Client: Which surface of the target does this nanobody cover? The target is a ribosomal protein L7/L12 C-terminal domain-containing protein from Sphingobacteriaceae.

Target sequence: MKKIRFTGWKKGVNKIEFIQLLHHNAGISLKEAKQIKDRIVDGEIVEINAKKEAAEYIINQSSNCGFQGEMIEE

Starting binder: EVQLVESGGGLVQAGGSLRLSCAASGSIDEFGGERWYRQAPGKQRELVASINKKGRKWYVDSVKGRFTISRDNAENTLYLQMNSLKPEDTAVYYCWDQPDPESDEDYWGQGTQVTVSS

In silico complex, binder last:
């Protein structure tokens, strides 16, 4: 399991695509994914866990959605 | 425009405490929130603590329980209370603010040196 830290977002992001990305690749409900998106938009630092391969994909695709994330070494 | 000036750094023995201040001109309570970063010699700058507009706080694991971020909107000042300091906390500490999250403009202070001796 790897930790992903989301530190920001840009105007014009695709919020729905980001919610779907988390749901399909981090194994979390749509409701939880929406709550995570809302917290990030409110300027909160949010961390989630995912398997290594999923975490790499999530970070890459979250950048395309306009969400800033980084993989954290434990 | 926002200008940020840090103060409160210095030399302290391990186990000691310091309180960092960051004085800001303009509103520090706009979108984006406020953060403290630090950079140790030869290392990349790392996020230490943040506080968002609603007052939600976040800390990197290495400082949880020892550091407290706070904000005084009446004085336009951001604080970092650092307790139980360790030699690994030695770094230049920077405050950061992004008043308008819809712009790419962010503001950095000049930094204040914190040195923790064993």

Consultant: It covers strand residues, including the target's Arg5, Thr7 and Ile45, the neighboring acidic patch at Asp42 and Glu44, and the loop residue Lys11. Numbering is sequential along each chain. The structures are modeled, so read every effect on binding as a prediction, not a measurement.

Client: What happens to engagement with arginine in place of the binder's Ser50 and proline in place of its Arg56? In CDR2, Ser50 grazes target Ile45, and Arg56 forms a salt bridge with target Glu44.

Consultant: Probably weaker engagement. No reliable pose emerges. Proline cannot keep the salt bridge, and arginine may crowd position 50.

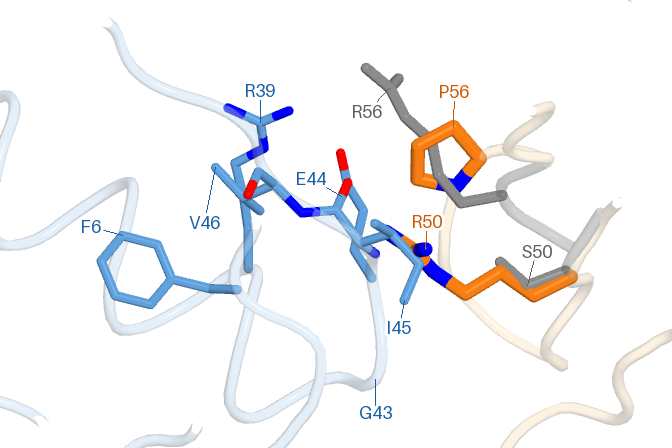
Arg50 and Pro56 are overlaid on the earlier pose near target Glu44 and Ile45, with old side chains gray, new ones orange and target residues blue. Only one of the repeated predictions is pictured each time, with dashes for its possible hydrogen bonds; the discussion ignores those that don't recur across predictions.

Client: Is it beneficial to put leucine in place of Gly32 in CDR1 and glutamine in place of Ser103 in CDR3? Neither original residue steadily touches the target.

Consultant: Yes, a benefit is predicted, and this variant becomes the template for further mutations. Neither new residue makes steady contact, but Ser50 now packs against target Ile45, and Pro101 against target Trp9, suggesting an indirect effect through loop shape.

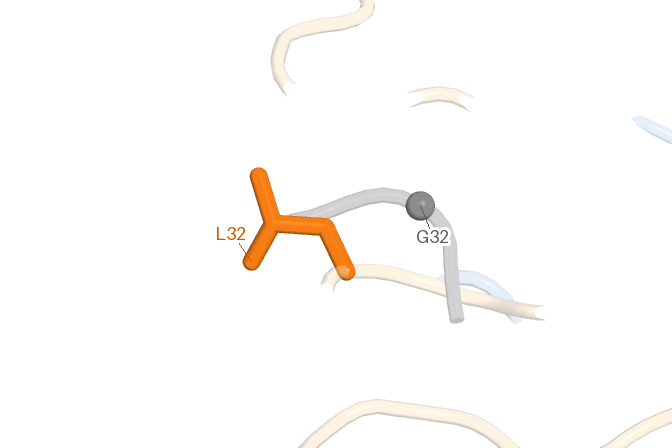
Leucine replaces Gly32, with no target residue close enough to draw.

Client: Is binding stronger or weaker with threonine in place of Ile28 and leucine in place of Asp104? Ile28, in CDR1, has no steady contact; Asp104, in CDR3, brushes target Lys10.

Consultant: Weaker, as modeled. Leu104 also just brushes that lysine, and the binder's Arg35 stops packing against target Thr7. The contacts offer no clear cause.

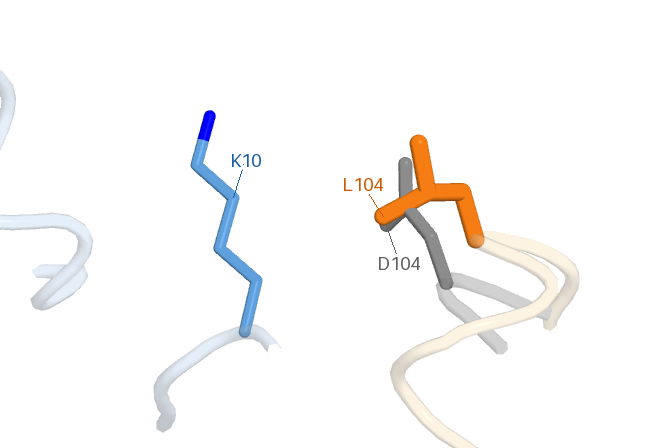
Leucine replaces Asp104 near target Lys10.

Client: How does affinity respond to lysine in place of Arg35, threonine in place of Asn52 and glutamine in place of Glu102? Arg35 and Asn52 hydrogen-bond to the target backbone at Thr7 and Asp42, respectively; Glu102 lies against target Trp9 and Lys11.

Consultant: Predicted affinity decreases. The binder's placement becomes uncertain, perhaps because lysine and threonine cannot reproduce the geometry of those hydrogen bonds.

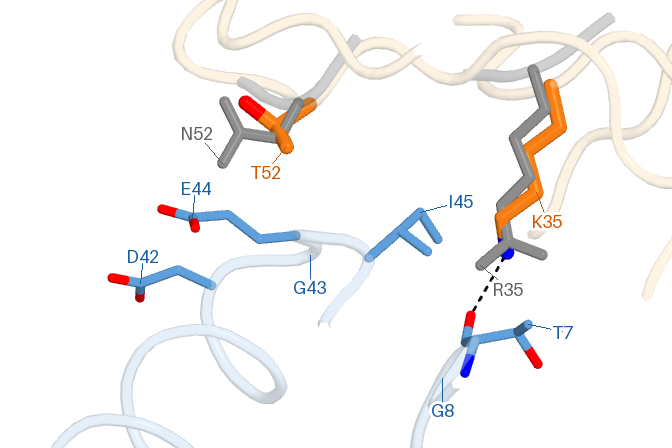
Lys35 and Thr52 appear with target Thr7 and Asp42.

Client: What do you expect from isoleucine in place of Pro101 and tyrosine in place of Glu102? Both originals rest on target Trp9, and Glu102 also on target Lys11.

Consultant: Probably weaker engagement. Ile101 only skims the tryptophan, and Tyr102 the lysine. The larger side chains apparently fit this surface less closely.

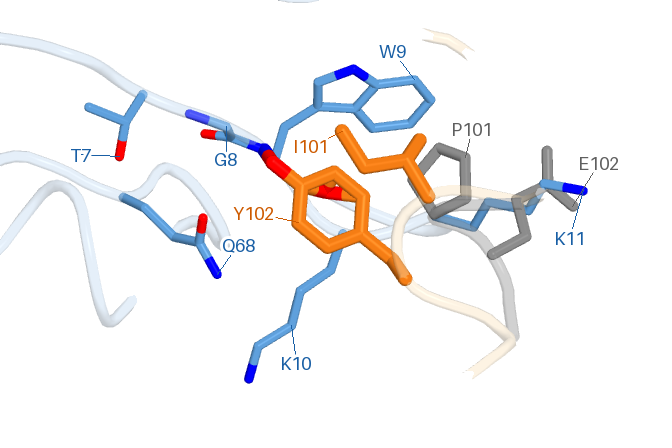
Ile101 and Tyr102 appear near target Trp9 and Lys11, with the old binder overlaid on the new pose.

Client: Does it help to have tryptophan in place of Ser50, glutamine in place of Asn52 and methionine in place of Trp58? On the target, Ser50 meets Ile45, Asn52 meets Asp42 and Gly43, and Trp58 covers Arg5 and Ile45.

Consultant: No, it is predicted to be highly detrimental. No convincing pose results. Crowding at 50, a displaced hydrogen bond at 52 and lost aromatic packing could each contribute.

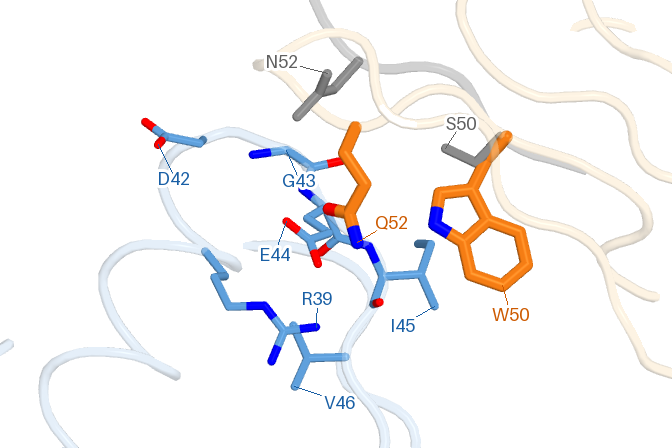
Trp50 and Gln52 are overlaid on the earlier pose near target Asp42 and Ile45.

Client: Stronger or weaker with methionine in place of Trp58, aspartate in place of Pro101 and asparagine in place of Asp104? The originals touch target Arg5 and Ile45, Trp9, and marginally Lys10, respectively.

Consultant: Weaker, by prediction. Met58 keeps target Ile45 but loses Arg5, and Asp101 merely grazes target Lys11. Asn104 gains a hydrogen bond to the backbone of target Trp9, and the binder's Leu32 and Arg35 gain packing, but the losses seem to outweigh this.

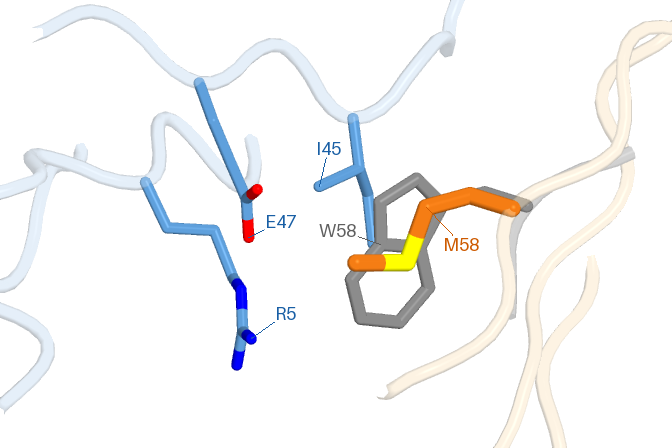
Methionine replaces Trp58 beside target Arg5, Ile45 and Glu47.

Client: Predict the consequence of lysine in place of Ser50 and tyrosine in place of Pro101, which sit against target Ile45 and Trp9, respectively.

Consultant: Probably much weaker engagement. The complex has no dependable arrangement; both sites may lack room for such large side chains.

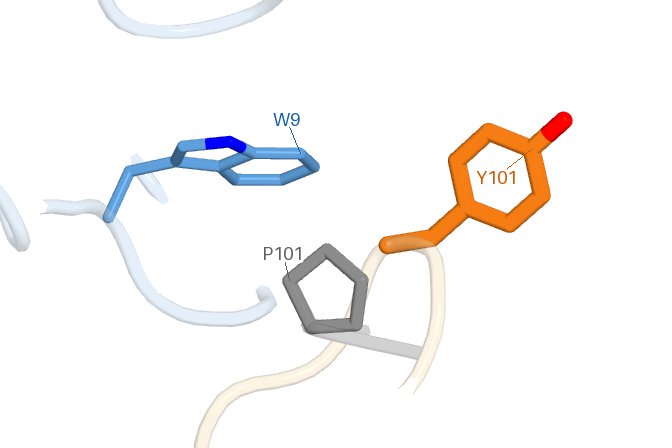
Tyr101 is overlaid on the earlier pose near target Trp9.

Client: Is there a benefit from alanine in place of Gly33, glycine in place of Pro101 and leucine in place of Asp104? Gly33 lacks steady contact, Pro101 meets target Trp9, and Asp104 brushes target Lys10.

Consultant: Yes, a large predicted benefit, making this the template. Leu104 packs against target Trp9 and Lys10, while Gly101 makes no steady contact. Leu32 settles onto target Asp42 and Gly43, and Ala33 grazes the latter. Leu104 made little contact when Pro101 was present, so flexible glycine may let it reach the tryptophan, though no mutation is isolated.

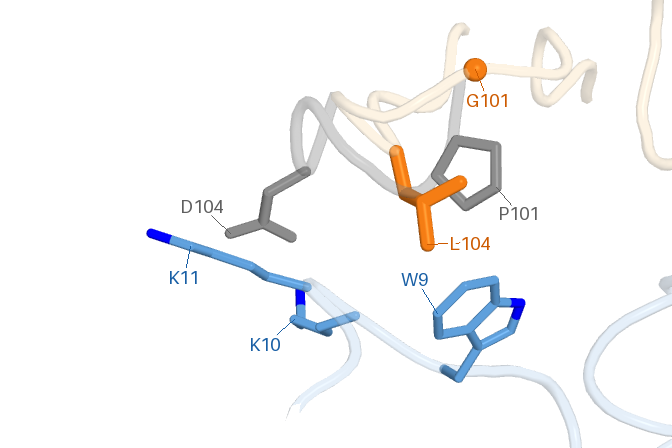
Gly101 and Leu104 appear with target Trp9, Lys10 and Lys11.

Client: Stronger or weaker with phenylalanine in place of Leu32 and proline in place of Ala33, the pair now at target Asp42 and Gly43?

Consultant: Much weaker, as computed. Neither holds a contact, and Leu104 loses target Trp9. A bulky ring beside a rigid proline may distort CDR1.

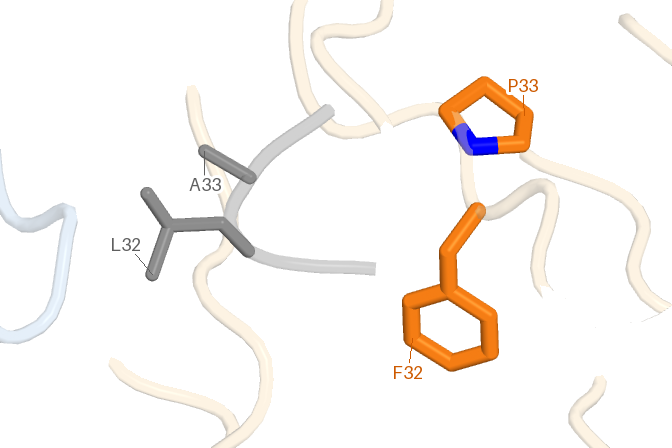
Phe32 and Pro33 appear with the old binder overlaid on the new pose and no target residue close enough to draw.

Client: Evaluate tyrosine in place of Lys53 and isoleucine in place of Trp58. Lys53 scarcely reaches target Asp42; Trp58 covers target Arg5 and Ile45.

Consultant: Predicted affinity drops sharply. No trustworthy pose remains, possibly because isoleucine cannot replace tryptophan's broad face.

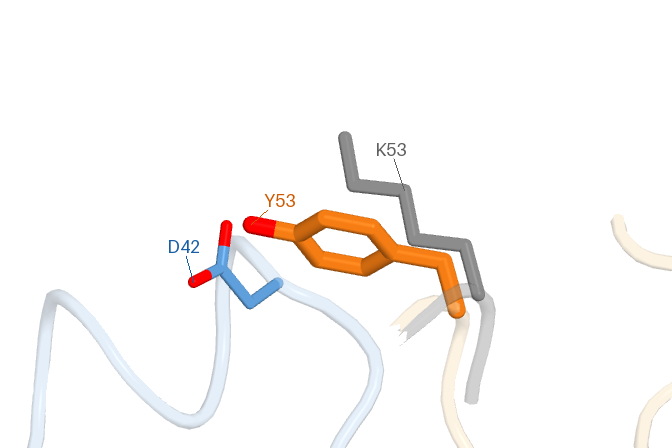
Tyr53 is overlaid on the earlier pose near target Asp42.

Client: What if isoleucine in place of that same Trp58 comes with asparagine in place of Lys54, which forms a salt bridge with target Asp42?

Consultant: Probably much weaker engagement. Asn54 hardly reaches the aspartate, and Ile58 only skims target Ile45. New packing by the binder's Arg35 and Leu47 apparently cannot make up for the lost charge pair and ring.

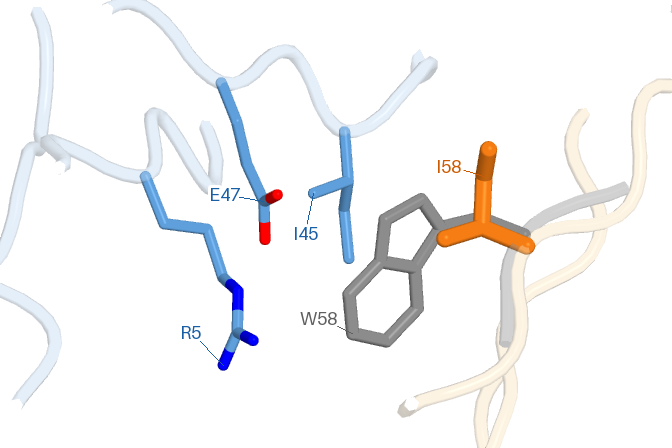
Isoleucine replaces Trp58 near target Arg5, Ile45 and Glu47.

Client: Are arginine in place of Asn52 and histidine in place of Lys54 beneficial? The originals hold target Asp42 by its backbone and side chain, respectively.

Consultant: No, they are expected to be very detrimental. The pose is unresolved. Arginine may be too long for the backbone bond, and mostly neutral histidine is a poor salt-bridge partner.

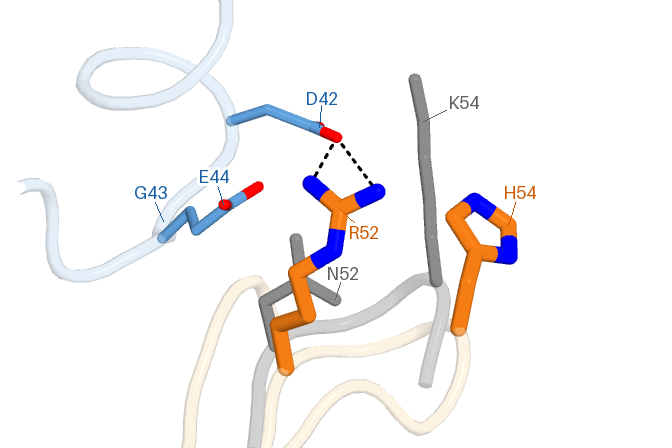
Arg52 and His54 appear with target Asp42, Gly43 and Glu44.

Client: Stronger or weaker with tryptophan in place of Ser50, isoleucine in place of Arg56 and tyrosine in place of Leu104? Their present target partners are Ile45, Glu44, and Trp9 with Lys10, respectively.

Consultant: Far weaker, by prediction. The binder finds no clear placement. Enlarging position 50 while removing the salt bridge at 56 is again a plausible cause.

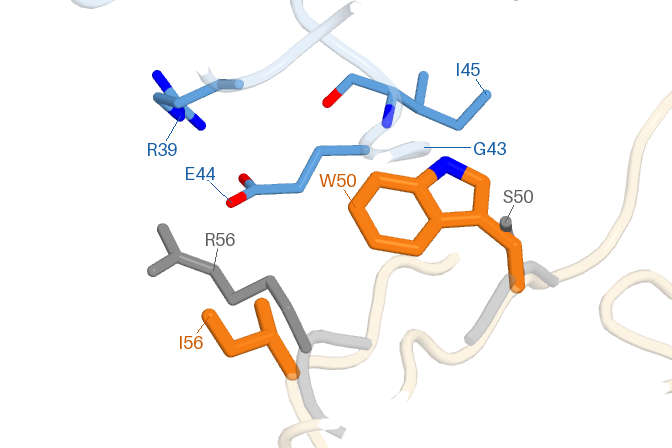
Trp50 and Ile56 are overlaid on the earlier pose near target Glu44 and Ile45.

Client: Evaluate phenylalanine in place of Arg35 and isoleucine in place of Leu104. Arg35 bonds to the backbone of target Thr7; Leu104 rests on target Trp9 and Lys10.

Consultant: Computed affinity decreases greatly, with no reliable pose. Phenylalanine's side chain cannot donate that hydrogen bond, and isoleucine's different branching may also matter.

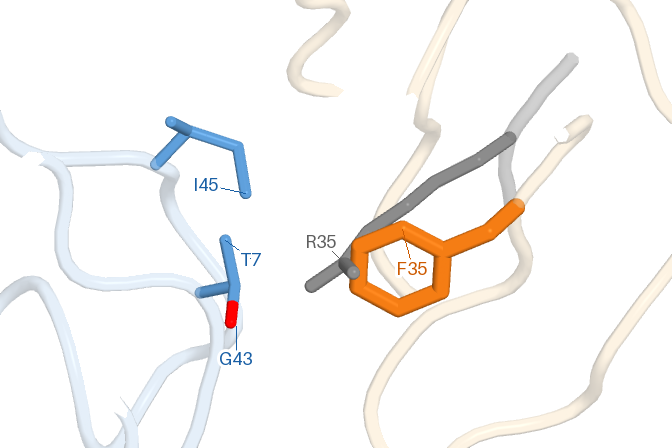
Phenylalanine replaces Arg35 near target Thr7, Gly43 and Ile45.

Client: What follows from histidine in place of Leu32 and methionine in place of Ala33? Leu32 lies on target Asp42 and Gly43, and Ala33 grazes the latter.

Consultant: Probably much weaker engagement. Yet His32 keeps both partners, Met33 packs against target Gly43, and Glu102 gains target Trp9. The contacts do not explain this loss.

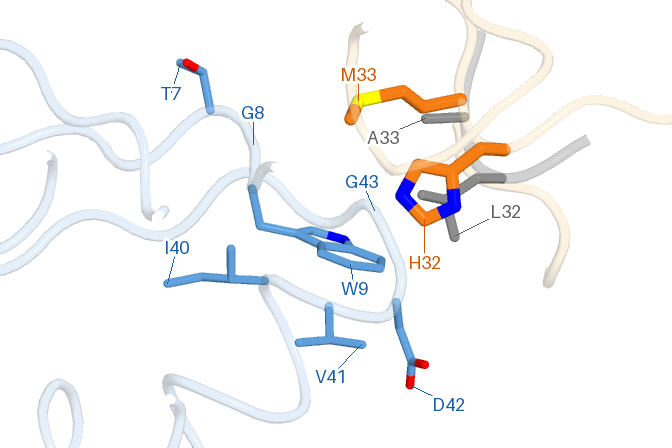
His32 and Met33 appear with target Trp9, Asp42 and Gly43.

Client: Do valine in place of Leu32 and leucine in place of Ser50 help? Leu32 touches target Asp42 and Gly43, and Ser50 touches target Ile45.

Consultant: No, they are predicted to do considerable harm. The pose is uncertain. Valine may fall short of its partners, while leucine may overfill position 50.

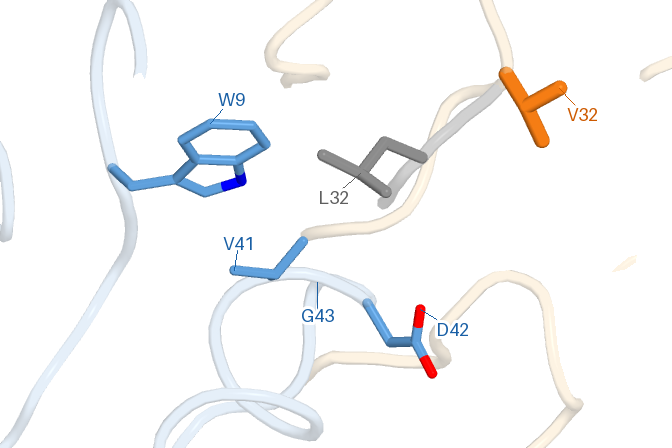
Val32 is overlaid on the earlier pose near target Asp42 and Gly43.

Client: Stronger or weaker with arginine in place of Asn52 and methionine in place of Lys53? Asn52 bonds to the backbone of target Asp42, a residue Lys53 only brushes.

Consultant: Much weaker, as modeled, and without a settled pose. Even beside an acidic patch, positive charge seems no substitute for asparagine's compact fit.

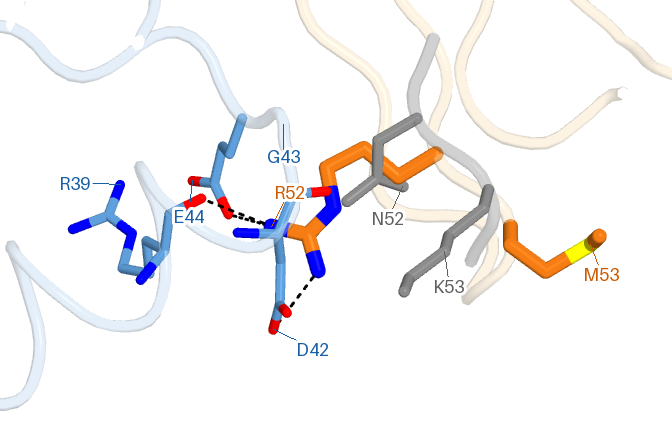
Arg52 and Met53 appear with target Asp42, Gly43 and Glu44.

Client: Evaluate arginine in place of Lys53 and glutamate in place of Pro99. Lys53 brushes target Asp42; Pro99, in CDR3, has no steady contact.

Consultant: Predicted affinity increases, and both mutations enter the template. Arg53 forms a salt bridge with target Asp42, plausibly through its longer reach. Glu99 makes no steady contact but may relax CDR3, where the Gly101 backbone now hydrogen-bonds to target Lys11. Lys54 adds packing against target Asp42 and Trp58 against target Glu47, while Leu104 loses its packing against target Lys10.

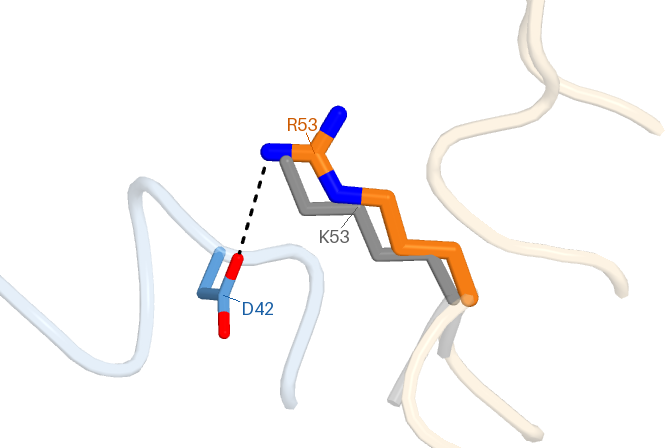
Arginine replaces Lys53 beside target Asp42.

Client: Which design is best overall?

Consultant: This template, predicted to bind far better than the start. It carries Leu32, Ala33, Arg53, Glu99, Gly101, Gln103 and Leu104: EVQLVESGGGLVQAGGSLRLSCAASGSIDEFLAERWYRQAPGKQRELVASINRKGRKWYVDSVKGRFTISRDNAENTLYLQMNSLKPEDTAVYYCWDQEDGEQLEDYWGQGTQVTVSS

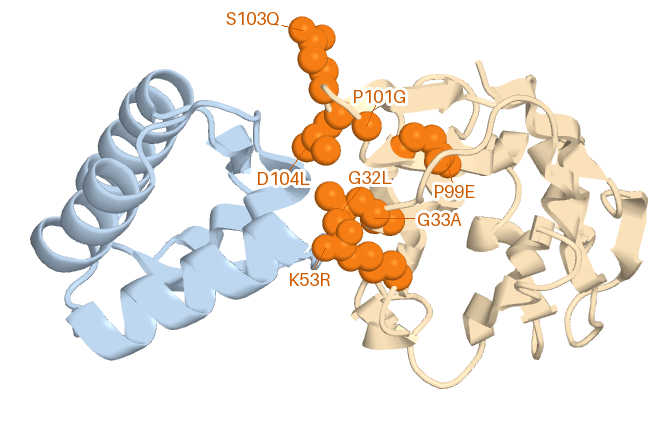
The final complex shows the target in pale blue and the binder in pale orange, with side chains that differ from the start as orange spheres.

Client: What does this target want from a binder?

Consultant: The predictions favor positive side chains at binder positions 53, 54 and 56, facing target Asp42 and Glu44, with Arg35 and Asn52 bonding to the target backbone. They favor a broad aromatic at 58, joined by framework Leu47 and a small Ser50 around target Ile45. The binder's Asp61 and Asp100 pair with target Lys3 and Lys11. Leu32 and Ala33 suit the surface at target Gly43, and Leu104, accompanied by Gly101, suits target Trp9.

They disfavor enlarging position 50, putting rings at 32, replacing Arg35, Asn52 or Trp58, and removing the charge at 54 or 56. Every variant combines mutations, so each preference remains an inference.